# An antibody Fv against a ribonucleotide reductase activating protein

The target is the anaerobic ribonucleoside-triphosphate reductase activating protein of Peptoniphilus, or possibly one domain of it. The site is a surface of charged helices and the loops beside them. All structures and effects on binding described here come from computer prediction, not from measurement.

Target sequence: MNYGNYAQIRPLDVANGPGIRVSVFVTGCSRKCKNCFNEPYQDPSYGDPWTEETTKTLIEYLSRPEVAGLTLLGGEPMENTWLHKVLADVKKEIPTSVWIYSGFTFEEILADPEKLKLLEACDVLVDGPFVEAKKNLKLAFRGSENQRILDIPKSLKAHKAIKKERDD

Starting Fv: VH: EVQLVQSGAEVKKPGASVKVSCKASGYDDEKFNISWVRQAPGQRLEWMGYISPSDYIIKYNEKFTGRVTITRDTSASTAYMELSSLRSEDTAVYYCARFPFLVFLPDDDDRHYWGQGTLVTVSS VL: DIQMTQSPSSLSASVGDRVTITCRASQDVFNFLNWYQQKPGKAPKLLLYYAFMSDSGVPSRFSGSGSGTDYTLTISSLQPEDFATYFCQQLSRIPFTFGGGTKVEIK

In silico complex, binder last:
Amino acid sequence: MNYGNYAQIRPLDVANGPGIRVSVFVTGCSRKCKNCFNEPYQDPSYGDPWTEETTKTLIEYLSRPEVAGLTLLGGEPMENTWLHKVLADVKKEIPTSVWIYSGFTFEEILADPEKLKLLEACDVLVDGPFVEAKKNLKLAFRGSENQRILDIPKSLKAHKAIKKERDD
Amino acid sequence: EVQLVQSGAEVKKPGASVKVSCKASGYDDEKFNISWVRQAPGQRLEWMGYISPSDYIIKYNEKFTGRVTITRDTSASTAYMELSSLRSEDTAVYYCARFPFLVFLPDDDDRHYWGQGTLVTVSS
Amino acid sequence: DIQMTQSPSSLSASVGDRVTITCRASQDVFNFLNWYQQKPGKAPKLLLYYAFMSDSGVPSRFSGSGSGTDYTLTISSLQPEDFATYFCQQLSRIPFTFGGGTKVEIK
């Protein structure tokens, strides 16, 4: 299996999804967003190579009782479609809630077979590029107002973007 | 077709141990996640613990920690649950079960299965 | 532990009736919720997983809905073979707890 690179894994993250999460920041992004929060992660050669041992470490972090799930972000997770193999391996071992952030919209992801394979392994998609003019620091789990929080299984069954119902 | 086949019923005295086996019947040597669940007469199902396919994860319900041990013999495609220091309250049907965790998996070996159950009776 | 509360504990219904069973979790289970059917002396049979996904071979009259802490199993038109006890189970957090069950009886 050919893996890519990642910048970091945060074993206890409270900022990127509901509850305490394990967050994986991958590297590489062809999208050139102005004033992107993670500009160093745009370089696909930045960070460390993902290995089978990295997957084992991720599973160990996710097995901790305080962890509510896994969040994929960083550069562009949808340009790192090798992650679908990682998620398949993780989910054979433990159930986990998976949030994925992408600058691609649901509609763009649906049209790309490799991106769709990754999306199918996830539960919630925060889609859409960060748009500086629509920045709103009061938004939960989004950086700008154009971005959506989507229920992936419902959206895939409907072939249509369906917003996640708000549960606090 | 994969089926989970459990060992037969057992009668035990208080203080003894019981070891129930769960064999995947089929031609596949593939490891599988296995949970153990029990049901006392007239009671709800109670999850006891599980072992993951890679054996990286072995987790127990804290209620049973110290008395339950879950193991796997990969060469025999068999998982085991051993419950020690038996009490009359441990009288139940014990099930093994396979609980895949992916929503969209095209792979047939990720289906949900239950064993037929093993009655363990603890009587003085 | 996440407490799972089902209601009602029992109900009486006729063939053809629409039956609704609810399951409430003490905290968010993120749709990691299964529904089972159990007949006397038999192992549970999975009906739905991930709150609304149908297991292979399950009739379309069984459907699931809900999110967060509140989940519902619906049988749109009850059949004679559907008289059984139904359980929910959460798989969000260890231990993977079950509801107390709902017995569906012939009216």

Binder residues carry the prefix H: or L: for the heavy or light chain, and target residues carry none. Numbering is sequential along each chain.

At the start, CDR-H2 hydrogen-bonds to E93 at the end of a helix. The following loop, I94 to S97, meets H:F101, L:F32 and L:F96, while CDR-H3 and CDR-L2 converge on P153 in another helix. Each round alters the working design, the best so far, and is judged against it.

## The heavy-chain loops

Round 1 introduces H:K31D/H:S54R/H:D55G/L:P95A, which together are predicted to improve binding. H:K31 had no lasting contact, whereas the aspartate forms a salt bridge with K92, a natural partner for an acid. There are costs: H:R54 only grazes E93, giving up the serine's hydrogen bonds, and H:Y56 leaves I59. Positions H:55 and L:95 make no persistent contact before or after. The salt bridge may explain the gain, but no swap is isolated. All four enter the working design.

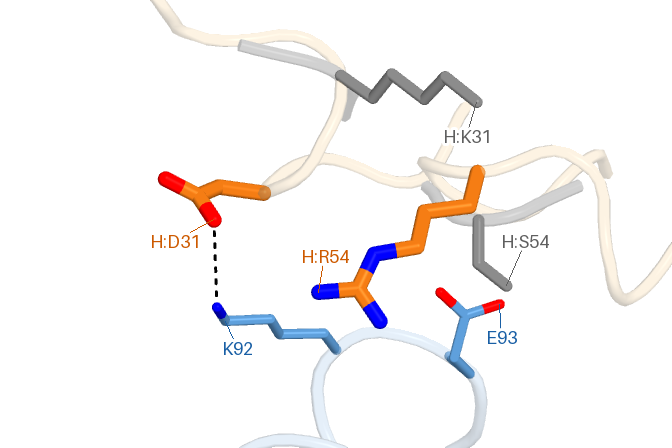
H:S54R and H:K31D near K92 and E93, with old side chains in gray, new ones in orange and target residues in blue. Here and below, any dashes link polar atoms that lie close in one sampled model; some don't hold up in repeat predictions, and the text doesn't count them.

Round 2 tries H:Y56V, which underperforms badly in silico. The CDR-H2 tyrosine rests against E93, and with valine the Fv has no reliable placement. A short, branched side chain probably cannot replace the ring's reach and broad surface. The tyrosine stays.

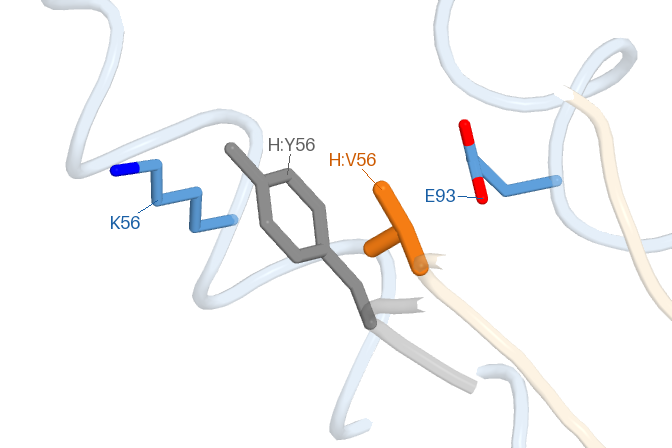
H:Y56V beside K56 and E93.

In round 3, H:F104I is predicted to weaken binding greatly and is discarded. The CDR-H3 phenylalanine lies against P153 and L156, but isoleucine reaches only P153, and L:Y50 loses its hydrogen bond to D123. Hydrophobicity alone seems insufficient at this patch.

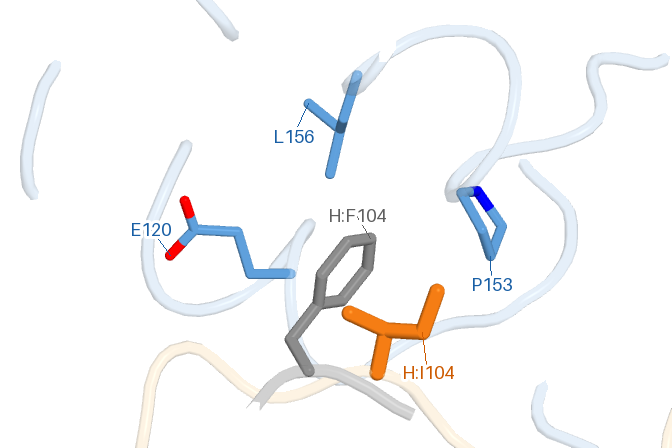
H:F104I with E120, P153 and L156.

Round 4 makes H:F101M, and the modelled interface deteriorates sharply. This CDR-H3 ring spans K91, E93, I94 and P95, where the helix gives way to the loop. Methionine yields no dependable pose, perhaps because a flexible chain cannot supply the same rigid, flat face. The phenylalanine is kept.

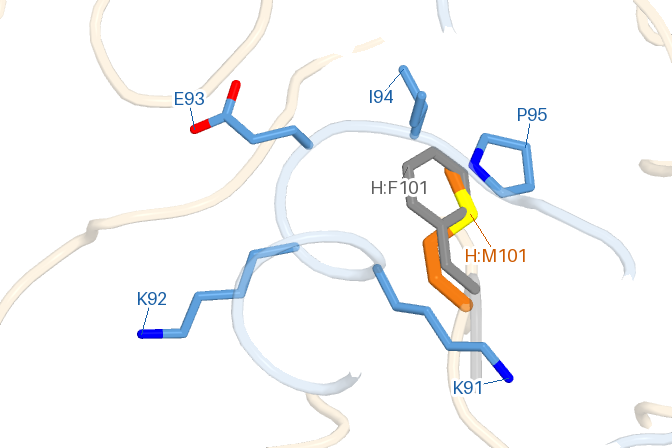
H:F101M against the stretch from K91 to P95.

## CDR-L2 and the helix around P153

Round 5 tests L:M53L, which is expected to hurt considerably. Methionine lies along K157, while the shorter, branched leucine only brushes it. The hydrocarbon part of a lysine can be a useful packing surface, though this small change hardly explains so large an effect. The swap is dropped.

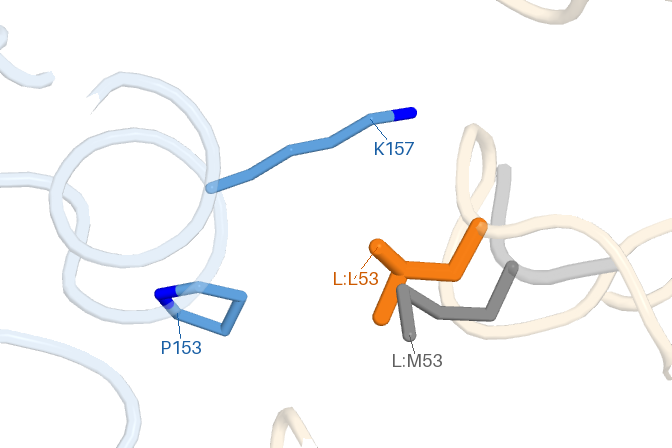
L:M53L near P153 and K157.

Next door, L:F52A in round 6 is predicted to impair binding severely. The phenylalanine covers P153, K154 and K157, and the alanine variant cannot be placed with confidence. A methyl group presumably leaves the proline and the lysine stems uncovered, so the ring remains.

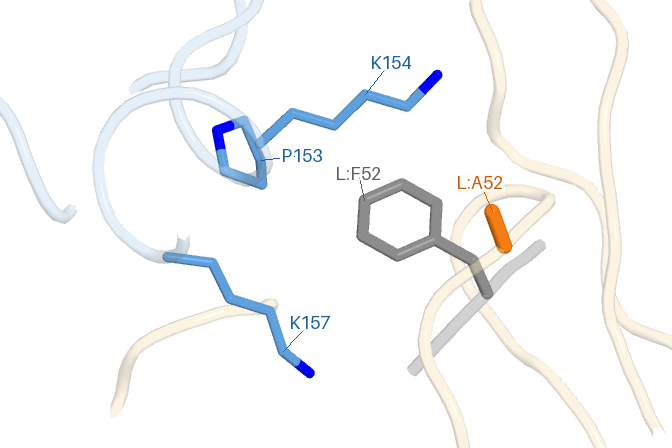
L:F52A facing P153, K154 and K157.

## The loop around P95 and its flanks

Round 7 combines H:P53K/H:I57R/H:F101Y/L:L91I and underperforms by a wide margin in silico. Beforehand, H:P53 sits against K92 and E93, H:I57 against I59, and H:F101 across the helix end, while L:L91 skims P95. The variant has no trustworthy pose. A lysine near K92, a charge beside nonpolar I59 or a hydroxyl on a closely fitted ring could each be unfavorable, but their effects cannot be separated. None is retained.

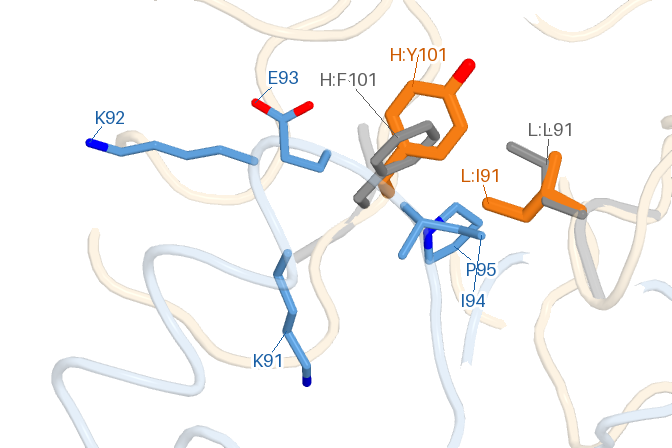
H:F101Y and L:L91I by K91 to P95, with the variant laid onto the earlier design's pose.

With L:F30Y/L:N31R/L:F32L/L:F96L in round 8, the modelled interface deteriorates greatly. L:Y30 keeps P18 and A68 and adds S97. L:R31 turns a glancing contact with D151 into a salt bridge, though close to the like charge of K154, and L:R93 gains a hydrogen bond to the V67 backbone.

Meanwhile, both new leucines lose the contact their phenylalanines made with P95, and H:F101 loses E93. Aromatic faces pack well against proline rings, so uncovering P95 plausibly outweighs the polar gains. The whole set is rejected.

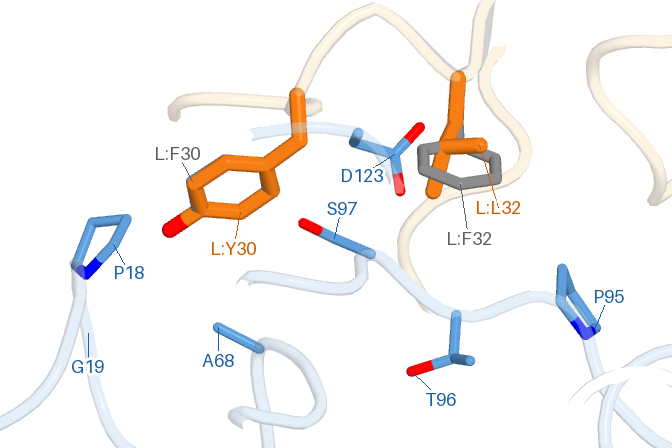
L:F30Y and L:F32L with P18, A68, P95, T96, S97 and D123.

Round 9 applies H:N33A/H:P53G/H:R54S/H:F104L, a combination predicted to weaken binding drastically. H:N33 had no stable contact and H:R54 only a faint one with E93. More substantial are the contacts of H:P53 with K92 and E93, and of H:F104 with P153 and L156. No convincing pose emerges. Glycine may loosen CDR-H2 while leucine underfills the other patch, but this round cannot apportion the loss, and nothing is kept.

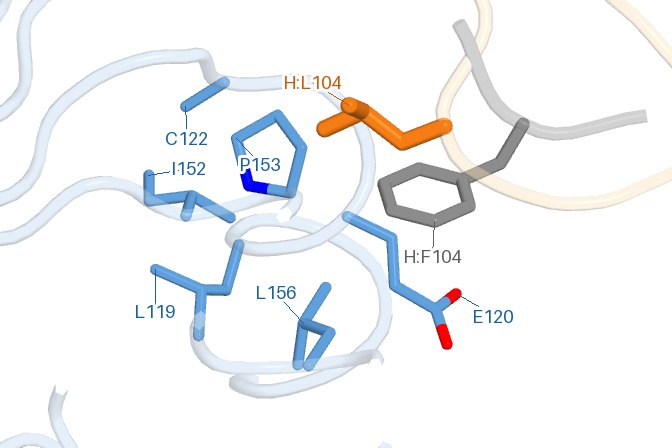
H:F104L among L119, E120, C122, I152, P153 and L156.

Round 10 takes H:F104L alone, and it too is expected to hurt greatly. Leucine leaves P153 and L156 and merely grazes E120. Elsewhere, the H:D31 salt bridge to K92 disappears, while L:R93 gains a hydrogen bond to the E66 backbone. This swap could therefore account for much of the previous result. With both leucine and isoleucine set aside, the ring's size and shape appear to matter.

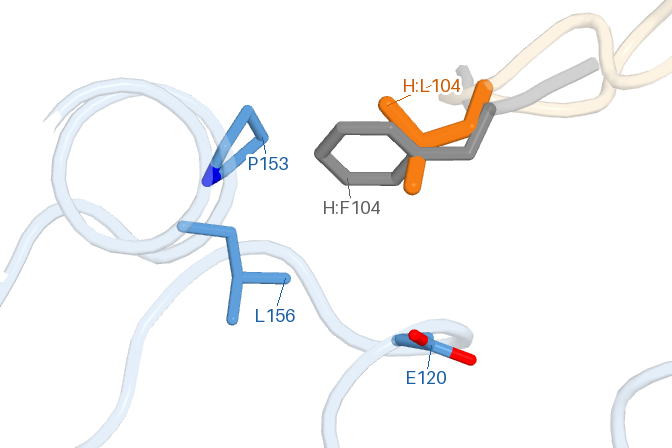
H:F104L beside E120, P153 and L156.

In round 11, L:L91M underperforms in silico, plainly but less steeply. At this CDR-L3 position, leucine and methionine alike make only marginal contact with P95, so the contacts offer no explanation. Leucine is retained.

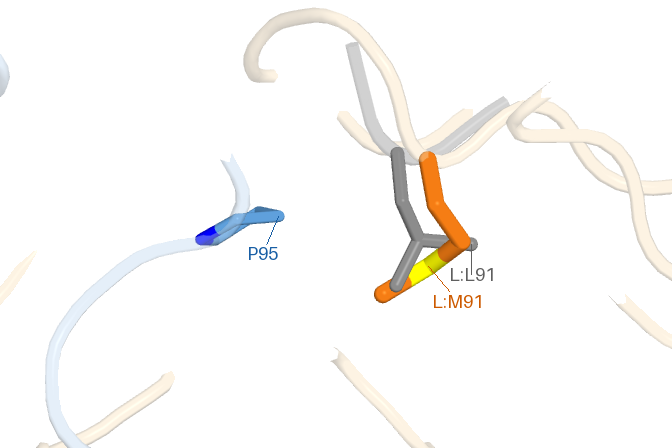
L:L91M near P95.

Round 12 examines H:F101L, which is predicted to impair binding heavily. As with methionine, the phenylalanine's contacts with K91, E93, I94 and P95 give way to an uncertain pose. Neither a flexible nor a branched nonpolar chain seems able to stand in for the ring, and the working design is unchanged.

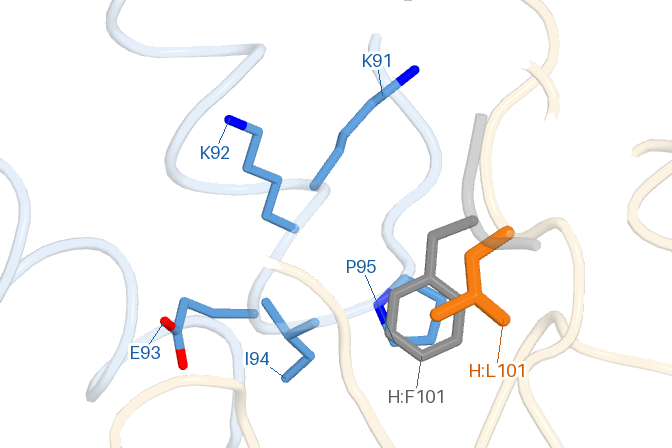
H:F101L against K91 to P95.

## From the helix end at K92 to the patch at P153

Round 13 makes H:P53A, and the modelled interface improves. Proline rested against K92 and E93. Alanine still touches K92 and adds a hydrogen bond between the two backbones. Unlike proline, it has a backbone NH to donate, which probably underlies the gain.

The surroundings shift as well. H:E30 replaces H:D31 as the salt-bridge partner of K92, H:R54 pairs with D89 and makes a backbone hydrogen bond to E93, and L:F30 loses P18. Alanine joins the working design. The earlier lysine and glycine also had an NH, but came with other swaps that may have masked any benefit.

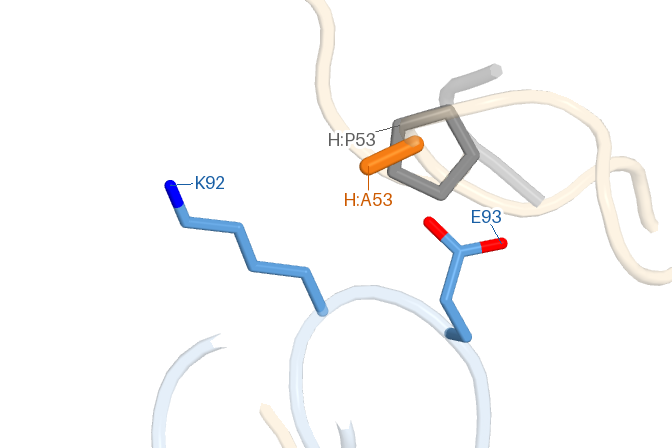
H:P53A beside K92 and E93.

Round 14 brings H:F101L/H:F104V/L:F52W/L:F96L and is predicted to weaken binding substantially. H:L101 keeps I94 and P95 but loses K91 and E93. H:V104 abandons E120, P153 and L156, and L:L96 retains only a trace of the contact with P95. L:W52 covers the same residues as the phenylalanine did. L:F32 trades T96 for D123, and L:Y50 loses its hydrogen bond to D123. Removing three rings is the likely cause, leaving the tryptophan's own effect unknown. None of these swaps goes forward.

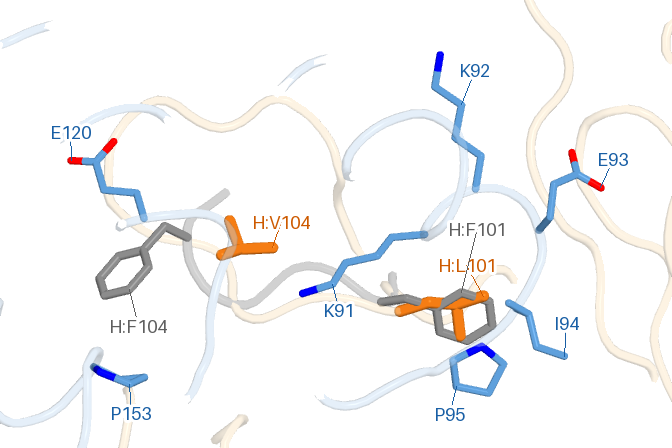
H:F101L and H:F104V with K91 to P95, E120 and P153.

## CDR-L1 and CDR-H2 at their polar partners

In round 15, L:F32Y outperforms the working design in silico and is adopted. The phenylalanine by now touches T96 and S97. Tyrosine keeps both, extends to P95 and D123, and hydrogen-bonds to D123 and the T96 backbone. Its hydroxyl evidently finds polar partners without sacrificing the aromatic face. In addition, H:I57 gains contact with I94, and L:F30 with P18 and A68.

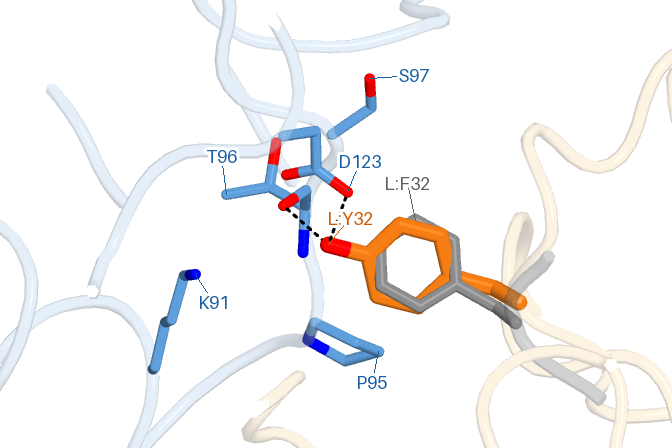
L:F32Y with K91, P95, T96, S97 and D123.

Round 16 follows with L:Y32N, which is expected to hurt severely. No reliable pose remains in place of the tyrosine's packing and its bonds to T96 and D123. Asparagine can form hydrogen bonds, but is probably too short to reach these partners and too small to cover the loop. Tyrosine stays.

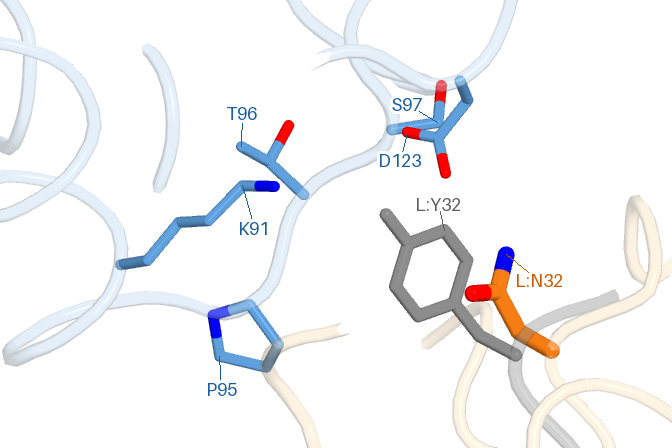
L:Y32N with K91, P95, T96, S97 and D123.

Round 17 tries H:R54Y, and predicted binding is essentially unchanged. The arginine now lies against E93, with its charge close to that of K92. Tyrosine removes that repulsion, hydrogen-bonds to D89 and rests against D89, K92 and E93, yet these additions bring no clear gain. Both residues make the backbone hydrogen bond to E93, which may matter more than either side chain. Arginine is kept.

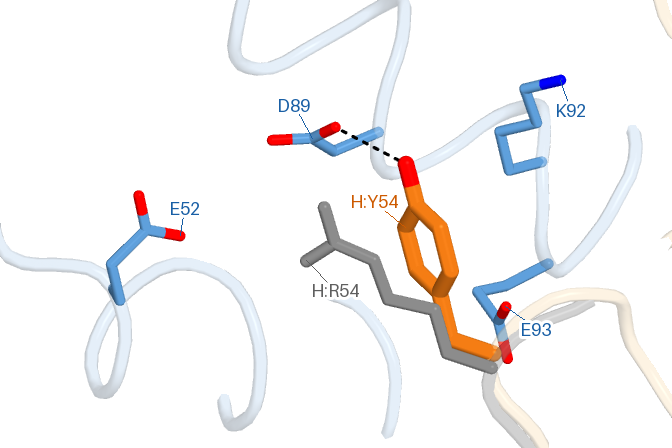
H:R54Y near E52, D89, K92 and E93.

## What the target wants

The best design is that of round 15, carrying H:K31D/H:P53A/H:S54R/H:D55G/L:F32Y/L:P95A. It far outperforms the starting Fv in silico, and its interface is predicted with confidence.

Final Fv: VH: EVQLVQSGAEVKKPGASVKVSCKASGYDDEDFNISWVRQAPGQRLEWMGYISARGYIIKYNEKFTGRVTITRDTSASTAYMELSSLRSEDTAVYYCARFPFLVFLPDDDDRHYWGQGTLVTVSS VL: DIQMTQSPSSLSASVGDRVTITCRASQDVFNYLNWYQQKPGKAPKLLLYYAFMSDSGVPSRFSGSGSGTDYTLTISSLQPEDFATYFCQQLSRIAFTFGGGTKVEIK

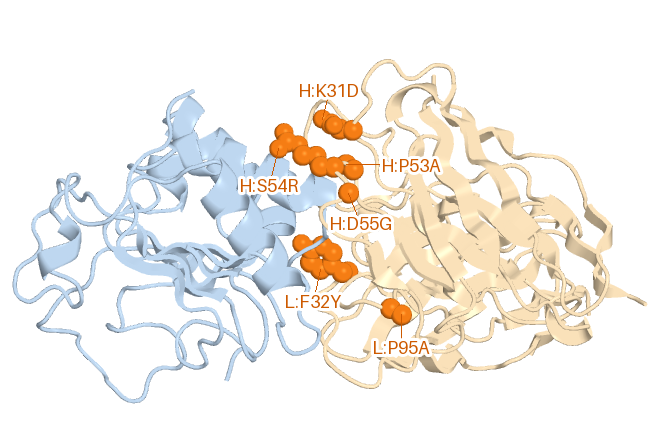
The whole final complex, with the target in pale blue, the binder in pale orange and side chains that differ from the start as orange spheres.

At K92 and E93, the predictions favor close hydrogen bonding, much of it through the backbone. H:Y50, H:S52, H:R54 and H:Y56 bond to E93, and alanine at H:53 allows a backbone bond to K92. H:56 does better with tyrosine than valine, nonpolar H:I57 covers I59 and I94, and H:54 accepts arginine or tyrosine. The salt bridges here shift between designs and look less dependable.

Around P95, the predictions favor aromatic faces: phenylalanine at H:101, probably also at L:96, and tyrosine at L:32, which adds bonds to T96 and D123. L:Y50 also bonds to D123, and leucine is preferred to methionine at L:91.

Around P153, they favor phenylalanine at L:52, methionine at L:53 and phenylalanine at H:104, although the last two are not among the final model's steady contacts.

Above all, the predictions argue against exchanging these rings for smaller or aliphatic side chains, however conservative the swap looks. This target appears to favor keeping its prolines covered while adding hydrogen bonds to the backbone and acidic groups nearby.